The difficulty of this site lies in its mixture. Tyrosines, a tryptophan, a proline and a leucine offer greasy and aromatic surface, but an arginine and a lysine sit on a strand beside them, and a glycine-containing loop exposes backbone polar groups. A binder has to cover the rings without stranding the charges. The target is a PadR family transcriptional regulator from Actinomycetes; proteins of this family typically bind DNA through a winged-helix fold.

Target sequence: MDSDRRAQWLRGVLAPCVLALLARRESYGYELARELAAAGLGEIPGGTLYPLLLRLERDHLVESVWREGTTGPARKYYRATTAGRRALRELTADWEVFSRGVASILGKGQA

Starting binder sequence: MKELIEKFKKIDFGGSKEHLAKMDKEAIEYIRKNKDKLSKEEKDLLFQLSELLYMFSHEKEVDKEAIELFKEALEKLEKLQ

Predicted complex (target, then binder):
Amino acid sequence: MDSDRRAQWLRGVLAPCVLALLARRESYGYELARELAAAGLGEIPGGTLYPLLLRLERDHLVESVWREGTTGPARKYYRATTAGRRALRELTADWEVFSRGVASILGKGQA
Amino acid sequence: MKELIEKFKKIDFGGSKEHLAKMDKEAIEYIRKNKDKLSKEEKDLLFQLSELLYMFSHEKEVDKEAIELFKEALEKLEKLQ
């Protein structure tokens, strides 16, 4: 996929993706970037990911904890809050409707 | 703290990944050595700086927005001194 196109499409969905990952388990910035890349969303630079994490925390959808480190250096870890999990359910439902509409239109163009 | 801040002001973000990783390690060691003396605000800012340095050490190119976030956090930390 063209990197400019990927970036354009990600702007609308990156927050739900990050929130979903953090709802599964707590994580830190670099680990999140690795998981997003492994899912095929490309390399997400820190200048994109870190402001998103700060916004999610400011909006109380995620919270952070300081870990002293058991297998690595101390890191700021993020996790989804109760409000974040509720928001994720709504975002997921909205995405299902939206993405089906987009796919329907794109499919018509190929017929 | 003051020595760490002055060192971070001189970071070459276009430098080697090893250099950036070393700077991250210095932030973490400072937190470990001083955790009982640091305020919550100071710890939050030091971990912010560390998180950004860790990401910088793993990125092919460090973007300008991330550098500005680093500089903003560093300025806030300096003002707390």

The binder is a small helical protein. Its helix 3 lies along target residues Tyr30, Tyr50, Trp66 and Arg75, while helix 4 and the loop before it face Gly46, Gly47 and Pro51. Asp24, on helix 2, forms a salt bridge with target Arg75. Nothing here is measured: the structures and the effects on binding are all computed by a structure prediction model. Each design applies one or two edits to the incumbent, the design with the best predicted binding so far, and replaces it only if the prediction improves.

### Design 1: Ile28 and Glu51

This design places lysine in place of Ile28 and leucine in place of Glu51. Ile28, on binder helix 2, only grazes target Ala74 and Arg75. Glu51, on helix 3, lies against target Tyr50, and its side chain hydrogen-bonds to the backbone of Gly29.

The pair is predicted to weaken binding greatly, and the incumbent stays. The model finds no reliable placement for the binder, so no new contacts can be read. One likely factor is charge: the edits add a cation near Arg75 and remove an acid from the same region.

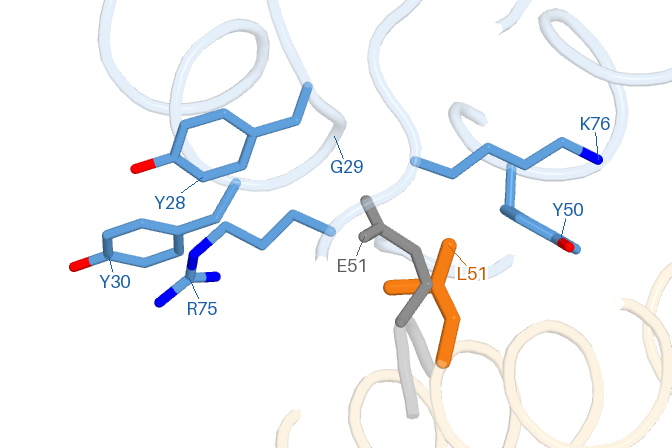
Leucine in place of binder Glu51, near target Gly29, Tyr50 and Arg75, with the old side chain in gray, the new one in orange and the target's residues in blue. Only one of the repeated predictions is pictured each time, with dashes for its possible hydrogen bonds; the text counts only contacts that most of the models share.

### Design 2: Phe47 and His58

Here tyrosine stands in place of Phe47 and phenylalanine in place of His58, both on helix 3. Phe47 covers target Trp66 and Lys76; His58 rests on target Tyr30.

Predicted affinity is much lower, and neither edit is kept. With no trustworthy pose, the contacts cannot say which edit matters more. Both replacements are aromatic, so a loss of ring character is not the explanation; the tyrosine hydroxyl may be unwelcome beside Trp66.

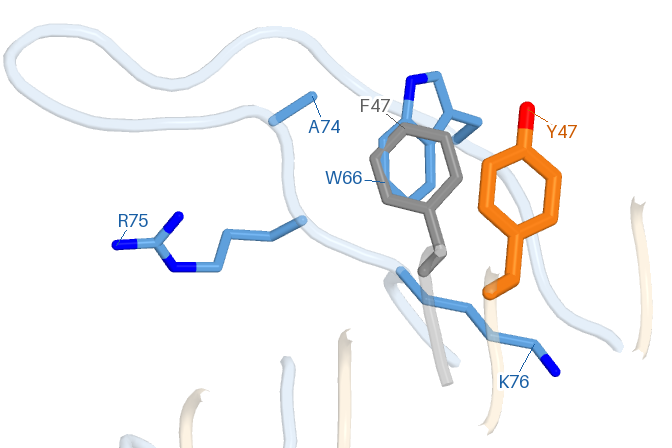
Tyrosine in place of binder Phe47, near target Trp66 and Lys76.

### Design 3: Arg32

The single edit is histidine in place of Arg32. This helix 2 residue lies at the edge of the interface, lightly touching target Glu68 and Ala74.

Even so, the edit is expected to hurt badly, and Arg32 remains. The model again commits to no binding arrangement. Histidine is shorter and mostly uncharged at neutral pH, so a weaker attraction to Glu68 is a reasonable inference, though such light contact hardly accounts for so large an effect.

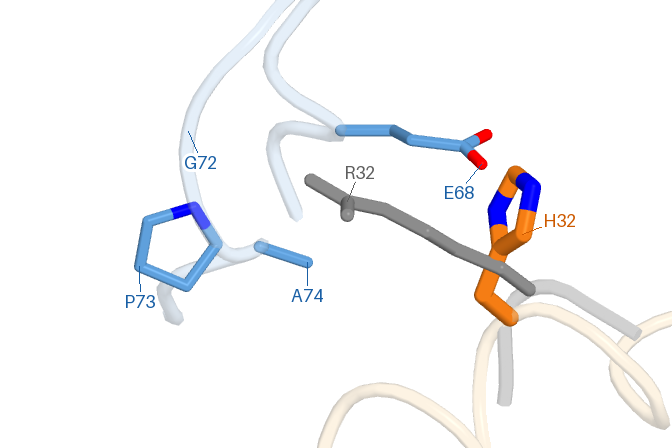
Histidine in place of binder Arg32, near target Glu68, Pro73 and Ala74.

### Design 4: Arg32 and Glu59

Glutamate now takes the place of Arg32, together with aspartate in place of Glu59. Arg32 still sits lightly by target Glu68 and Ala74. Glu59, in the loop after helix 3, hydrogen-bonds through its side chain to the backbone of Gly46.

Computed binding goes down sharply, so both original residues stay. No dependable pose emerges. Glutamate at position 32 would set like charges near each other at target Glu68, which probably contributes; the shorter acid at position 59 cannot be judged separately.

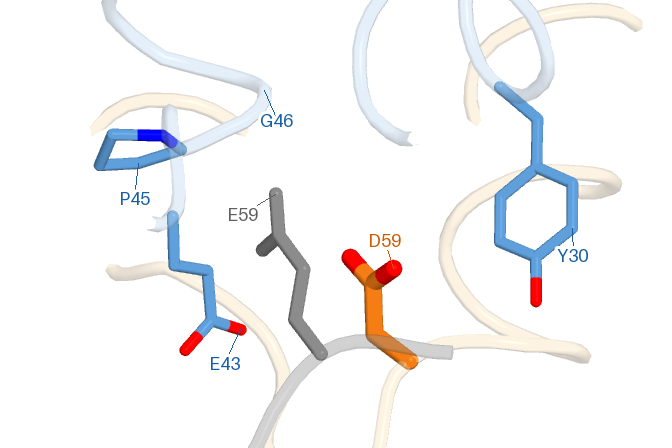
Aspartate in place of binder Glu59, near target Tyr30, Pro45 and Gly46.

### Design 5: Glu51 and Glu65

This design carries aspartate in place of Glu51 and alanine in place of Glu65. Glu51 has its packing on target Tyr50 and its hydrogen bond to the Gly29 backbone. Glu65, at the start of helix 4, skims target Gly47 and Pro51.

The combination is predicted to strengthen binding, and both edits carry forward. Asp51 still lies on Tyr50 but gives up the Gly29 hydrogen bond; Ala65 keeps only a light touch on Gly47, and binder Tyr54 newly reaches target Pro73. Aspartate does preserve the negative charge near Arg75, but these contacts do not clearly explain the gain.

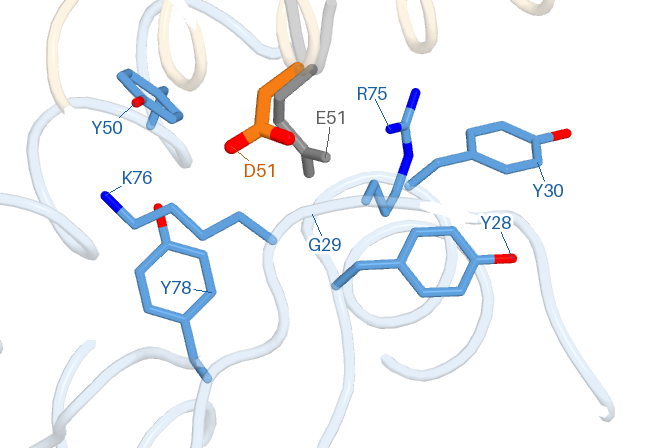
Aspartate in place of binder Glu51, near target Gly29, Tyr50 and Arg75.

### Design 6: His58 and Glu59

Valine in place of His58 is paired with serine in place of Glu59. His58 packs against target Tyr30, while Glu59 now makes slight contact with target Pro45 and Gly46.

The pair is expected to hurt, though less drastically than some earlier edits, and the incumbent is unchanged. Val58 still covers Tyr30, but Ser59 leaves Pro45 and Gly46 and merely touches Tyr30. Elsewhere the salt bridge from Arg32 to target Glu68 disappears, as do the packing of Gln48 on Tyr50 and of Tyr54 on Tyr28. Serine's short, uncharged side chain may be part of the cause.

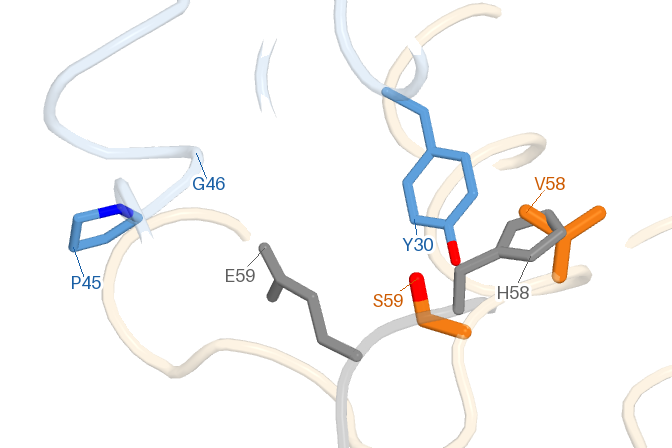
Valine in place of binder His58 and serine in place of binder Glu59, near target Tyr30, Pro45 and Gly46.

### Design 7: Met55 and Glu59

The edits are lysine in place of Met55 and threonine in place of Glu59. Met55, on helix 3, packs against target Gly46; Glu59 remains at the margin of Pro45 and Gly46.

Binding is predicted to be far weaker, and neither edit survives. The binder has no settled position in the model. A plausible reason is that lysine brings a charge to a spot where methionine made a nonpolar contact, but the change at Glu59 is not isolated from it.

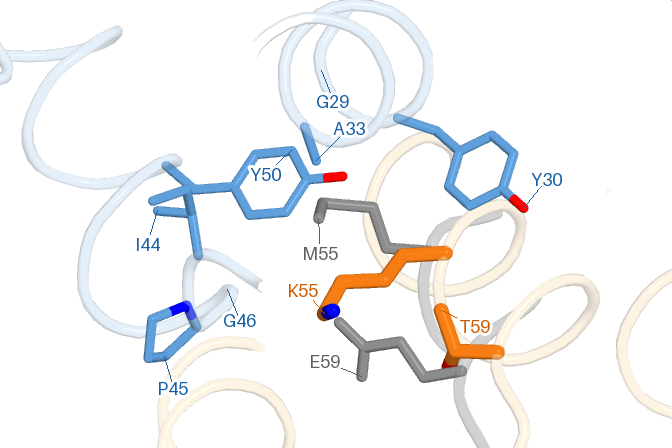
Lysine in place of binder Met55 and threonine in place of binder Glu59, near target Tyr30, Gly46 and Tyr50.

### Design 8: Met55 and Leu69

Histidine goes in place of Met55 and phenylalanine in place of Leu69. Met55 still packs on target Gly46. Leu69, on helix 4, covers target Gly47 and Pro51.

Predicted affinity is higher, and both edits join the incumbent. His55 packs on Tyr30, Gly46 and Tyr50 and also hydrogen-bonds to Tyr50; Phe69 covers Tyr50, Pro51 and Leu54. Gln48 loses its packing on Tyr50, and Tyr54 its contact with Pro73. Two aromatic side chains, one of them also polar, seem well suited to this tyrosine-rich surface, although their contributions cannot be separated.

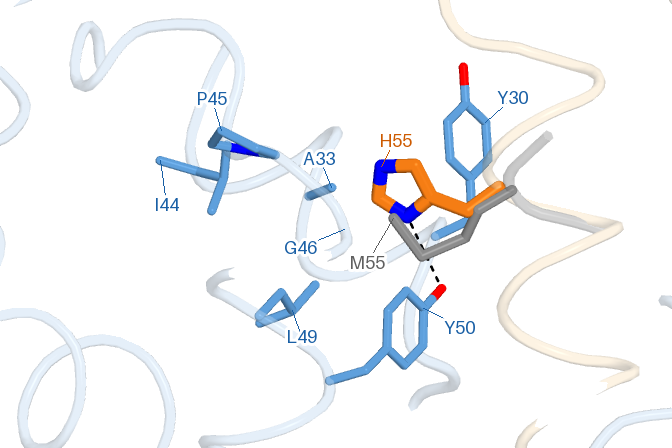
Histidine in place of binder Met55, near target Tyr30, Gly46 and Tyr50.

### Design 9: Phe47

Proline in place of Phe47 is the only edit. The phenylalanine sits in helix 3 and packs on target Trp66 and Lys76.

This edit is predicted to strengthen binding by a large margin, and Pro47 is carried forward. It touches the same two target residues. Around it, Ile28 gains packing on Ala74, Ser50 on Trp66, and the Asp51 side chain a hydrogen bond to the Lys76 backbone, while the salt bridge between Arg32 and Glu68 is lost. The compact proline ring may fit better against Trp66, but the contacts only partly account for the size of the gain.

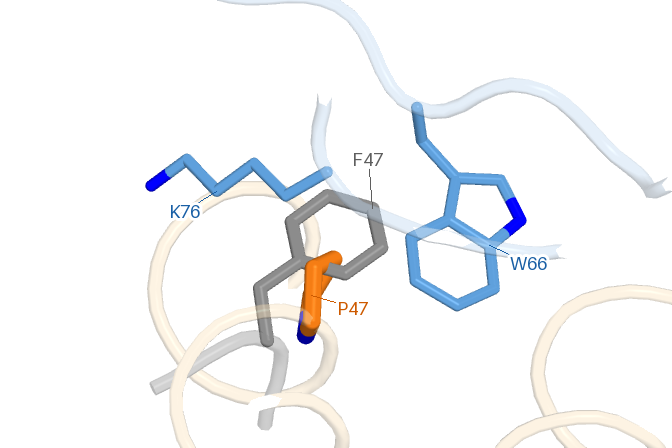
Proline in place of binder Phe47, near target Trp66 and Lys76.

### Design 10: Arg32 and Glu59

Lysine replaces Arg32 and tyrosine replaces Glu59. Arg32 lightly touches target Glu68, and the Glu59 side chain hydrogen-bonds to the backbone of Gly46.

Computed binding is essentially unchanged, so the incumbent keeps its original residues. Lys32 retains both the positive charge and the light contact with Glu68. Tyr59 gives up the hydrogen bond but packs on Tyr30 and Glu43; nearby, Asp63 gains packing on Pro45 and a hydrogen bond to the Gly46 backbone, and Ala66 packs on Gly46. These gains plausibly offset the loss.

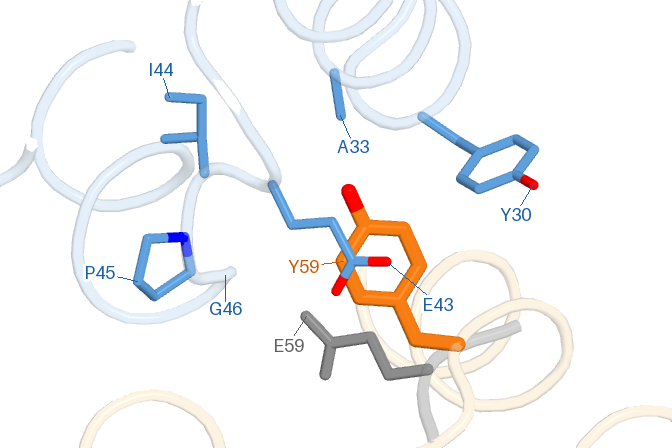
Tyrosine in place of binder Glu59, near target Tyr30, Glu43 and Gly46.

### Design 11: Asp51 and Phe69

Phenylalanine in place of Asp51 comes with isoleucine in place of Phe69. Asp51 packs on target Tyr50 and Lys76, forms a salt bridge with Arg75 and hydrogen-bonds to the Lys76 backbone. Phe69 covers target Tyr50, Pro51 and Leu54.

The two together are expected to hurt severely, and the incumbent stands. Phe51 packs on Gly29, Leu49, Tyr50 and Leu53, yet its polar contacts are gone; Ile69 keeps only Pro51. New contacts from Asp44 to Lys76 and from Gln48 to Tyr50 do not compensate. Leaving Arg75 without its acidic partner at position 51 is a likely cost.

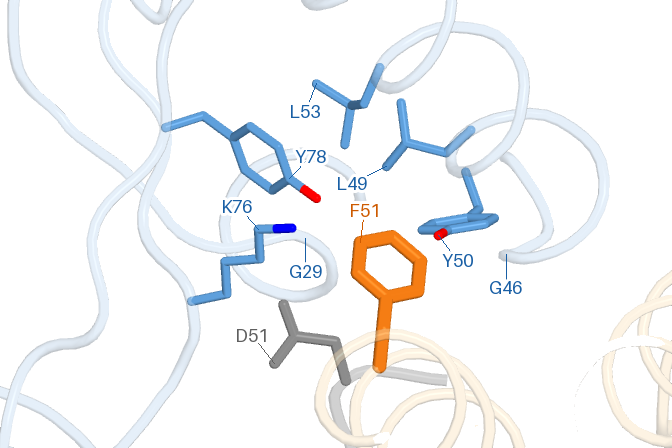
Phenylalanine in place of binder Asp51, near target Gly29, Leu49, Tyr50 and Lys76.

### Design 12: Asp63 and Phe69

Glutamate stands in place of Asp63 and tryptophan in place of Phe69. Asp63, in the loop before helix 4, grazes target Pro45 and Gly47. Phe69 holds its place on Tyr50, Pro51 and Leu54.

A large drop in binding is predicted, and both edits are set aside. Glu63 has no lasting target contact, while Trp69 touches the same three residues as phenylalanine did. Asp51 loses its contacts with Lys76, and Ser50 its packing on Trp66. Tryptophan's extra bulk may disturb the fit, but the contacts alone do not explain so large a drop.

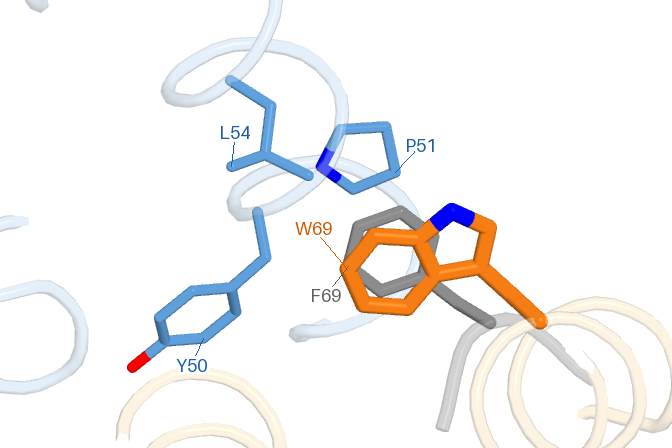
Tryptophan in place of binder Phe69, near target Tyr50, Pro51 and Leu54.

### Design 13: Lys43 and Ala66

Methionine replaces Lys43 and glycine replaces Ala66. Lys43, on helix 3, has no steady target contact; Ala66, on helix 4, lightly touches target Gly46 and Gly47.

The pair is expected to help, and both edits enter the incumbent. Met43 packs on Trp66, and Gly66 stays near Gly47. His55 gains packing on Pro45 and hydrogen bonds to the backbones of Ile44 and Gly46, whereas Ile28 and Ser50 lose packing on Trp66, and Ile28 also leaves Ala74. A nonpolar side chain beside tryptophan is a sensible source of gain, though glycine's share is unknown.

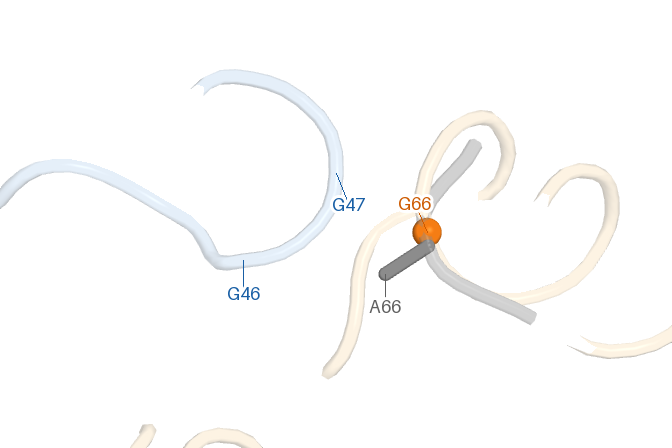
Glycine in place of binder Ala66, near target Gly46 and Gly47.

### Design 14: Asp51 and His55

The edits are serine in place of Asp51 and tryptophan in place of His55. Asp51 packs on target Tyr50 and pairs with Arg75. His55 packs on Tyr30, Pro45, Gly46 and Tyr50, with hydrogen bonds to Tyr50 and to the backbones of Ile44 and Gly46.

Predicted affinity is far lower, and the incumbent remains. Ser51 keeps Tyr50 but not the salt bridge. Trp55 spreads over more residues, including Ala33 and Leu49, yet makes none of histidine's hydrogen bonds. More packing apparently does not repay the lost polar contacts.

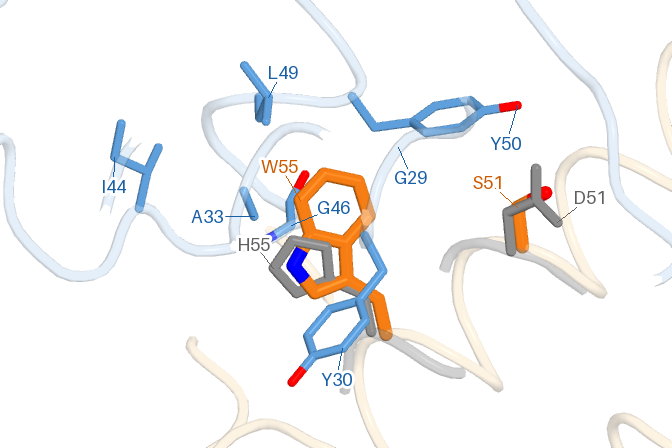
Tryptophan in place of binder His55 and serine in place of binder Asp51, near target Tyr30, Gly46, Leu49 and Tyr50.

### Design 15: His58

Lysine in place of His58 is tested alone. The histidine, near the end of helix 3, packs on target Tyr30.

The model sees practically no difference in binding, and His58 stays. Lys58 also packs on Tyr30, presumably through the hydrocarbon part of its long side chain, so the contact does not depend on an aromatic ring.

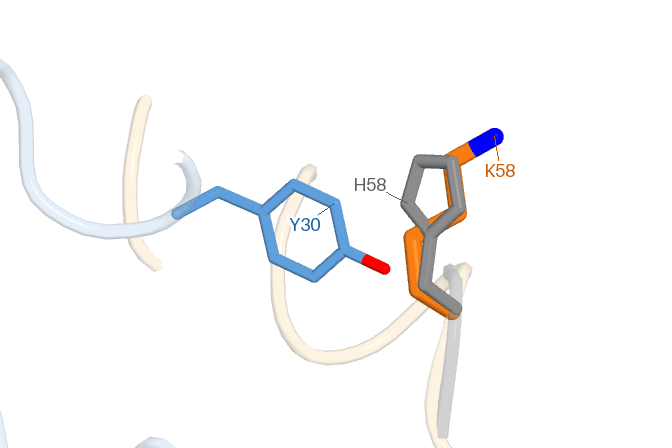
Lysine in place of binder His58, near target Tyr30.

### Design 16: Phe69

Tryptophan in place of Phe69 returns, this time as the only edit. The phenylalanine packs on target Tyr50, Pro51 and Leu54.

On its own, the edit is predicted to weaken binding greatly, and Phe69 is retained. The binder settles in a different pose, with Trp69 against Tyr30, Ala33, Pro45, Gly46 and Tyr50 rather than Pro51 and Leu54. The larger ring system probably does not fit where phenylalanine does.

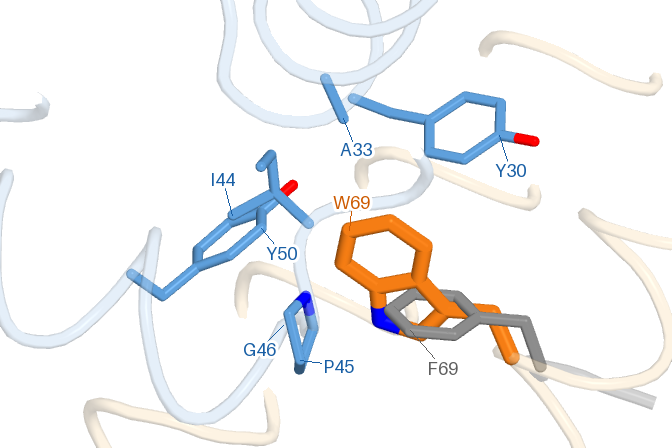
Tryptophan in place of binder Phe69, near target Tyr30, Pro45, Gly46 and Tyr50, with the old binder laid onto the new pose.

### Design 17: Gly14 and Glu29

Glutamate replaces Gly14, in a loop, and aspartate replaces Glu29, on helix 2. Neither original residue has a steady contact with the target.

Predicted binding barely moves, and the incumbent is kept. The new side chains make no steady contact either, which fits the absence of an effect.

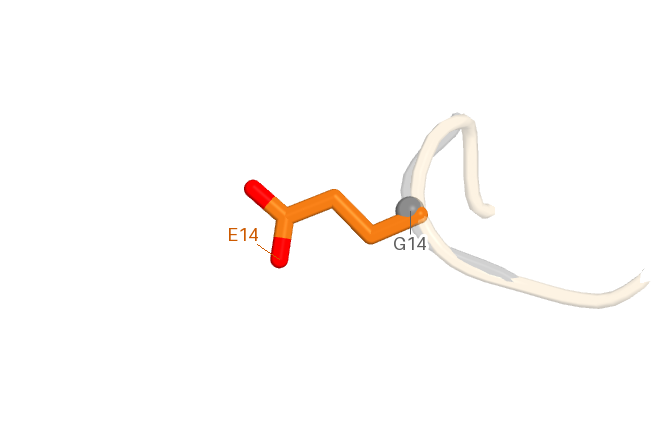
Glutamate in place of binder Gly14, with no target residue close enough to be drawn.

### Design 18: Asp44 and Ala65

Threonine in place of Asp44 is combined with glycine in place of Ala65. Asp44, on helix 3, hydrogen-bonds through its own backbone to target Lys76; Ala65 lightly touches target Gly47.

The outcome is about level with the incumbent, which therefore stays. Thr44 only brushes Lys76, and Gly65 touches Gly47 much as alanine did. The hydrogen bond at position 44 thus seems to count for little here.

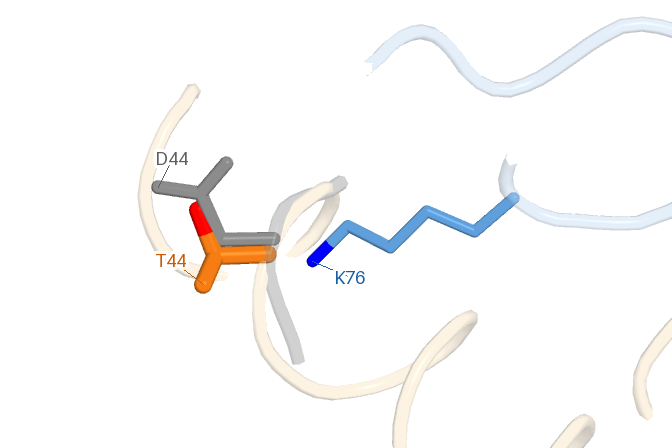
Threonine in place of binder Asp44, near target Lys76.

### The best design

The best predicted binder is the one reached in Design 13. It differs from the start by Met43, Pro47, Asp51, His55, Ala65, Gly66 and Phe69, and its computed binding is far stronger than that of the starting design.

Final binder sequence: MKELIEKFKKIDFGGSKEHLAKMDKEAIEYIRKNKDKLSKEEMDLLPQLSDLLYHFSHEKEVDKAGIEFFKEALEKLEKLQ

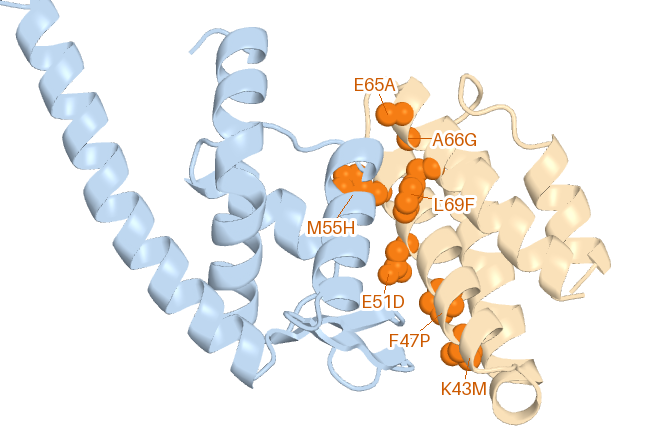
The whole final complex, with the target in pale blue, the binder in pale orange and the side chains that differ from the start as orange spheres.

### What this target wants from a binder

The predictions favor a helix 3 that matches the site's mixture. Position 47 has the clearest lesson: proline, tested alone, is strongly preferred to phenylalanine against target Trp66 and Lys76. Methionine at position 43 adds nonpolar cover on Trp66, with the caveat that it arrives with Gly66.

Position 51 appears to need an acid near target Arg75. Leucine, phenylalanine and serine there all accompany large predicted losses, though always beside a second edit. Position 55 favors histidine, which combines packing on Tyr30 and Tyr50 with hydrogen bonds; lysine and tryptophan both coincide with much weaker predictions, again in pairs.

On helix 4, position 69 favors phenylalanine over Tyr50, Pro51 and Leu54. Tryptophan is best avoided, since it is unfavorable even alone. Isoleucine looks poor too, but only in company with the loss of Asp51.

At position 32, near target Glu68, a positive charge seems best: lysine is tolerated in a pair, histidine alone is not, and glutamate appears in a much weaker pair. Position 58 accepts histidine or lysine against Tyr30. At position 59, tyrosine is tolerated alongside Lys32, whereas aspartate, serine and threonine occur only in weaker pairs. Positions 14, 29, 44 and 65 leave room for change, at least for the substitutions tried in the later designs.

Overall, the predictions favor compact or aromatic cover on the rings, an acid for Arg75, and side chains chosen for fit rather than sheer size.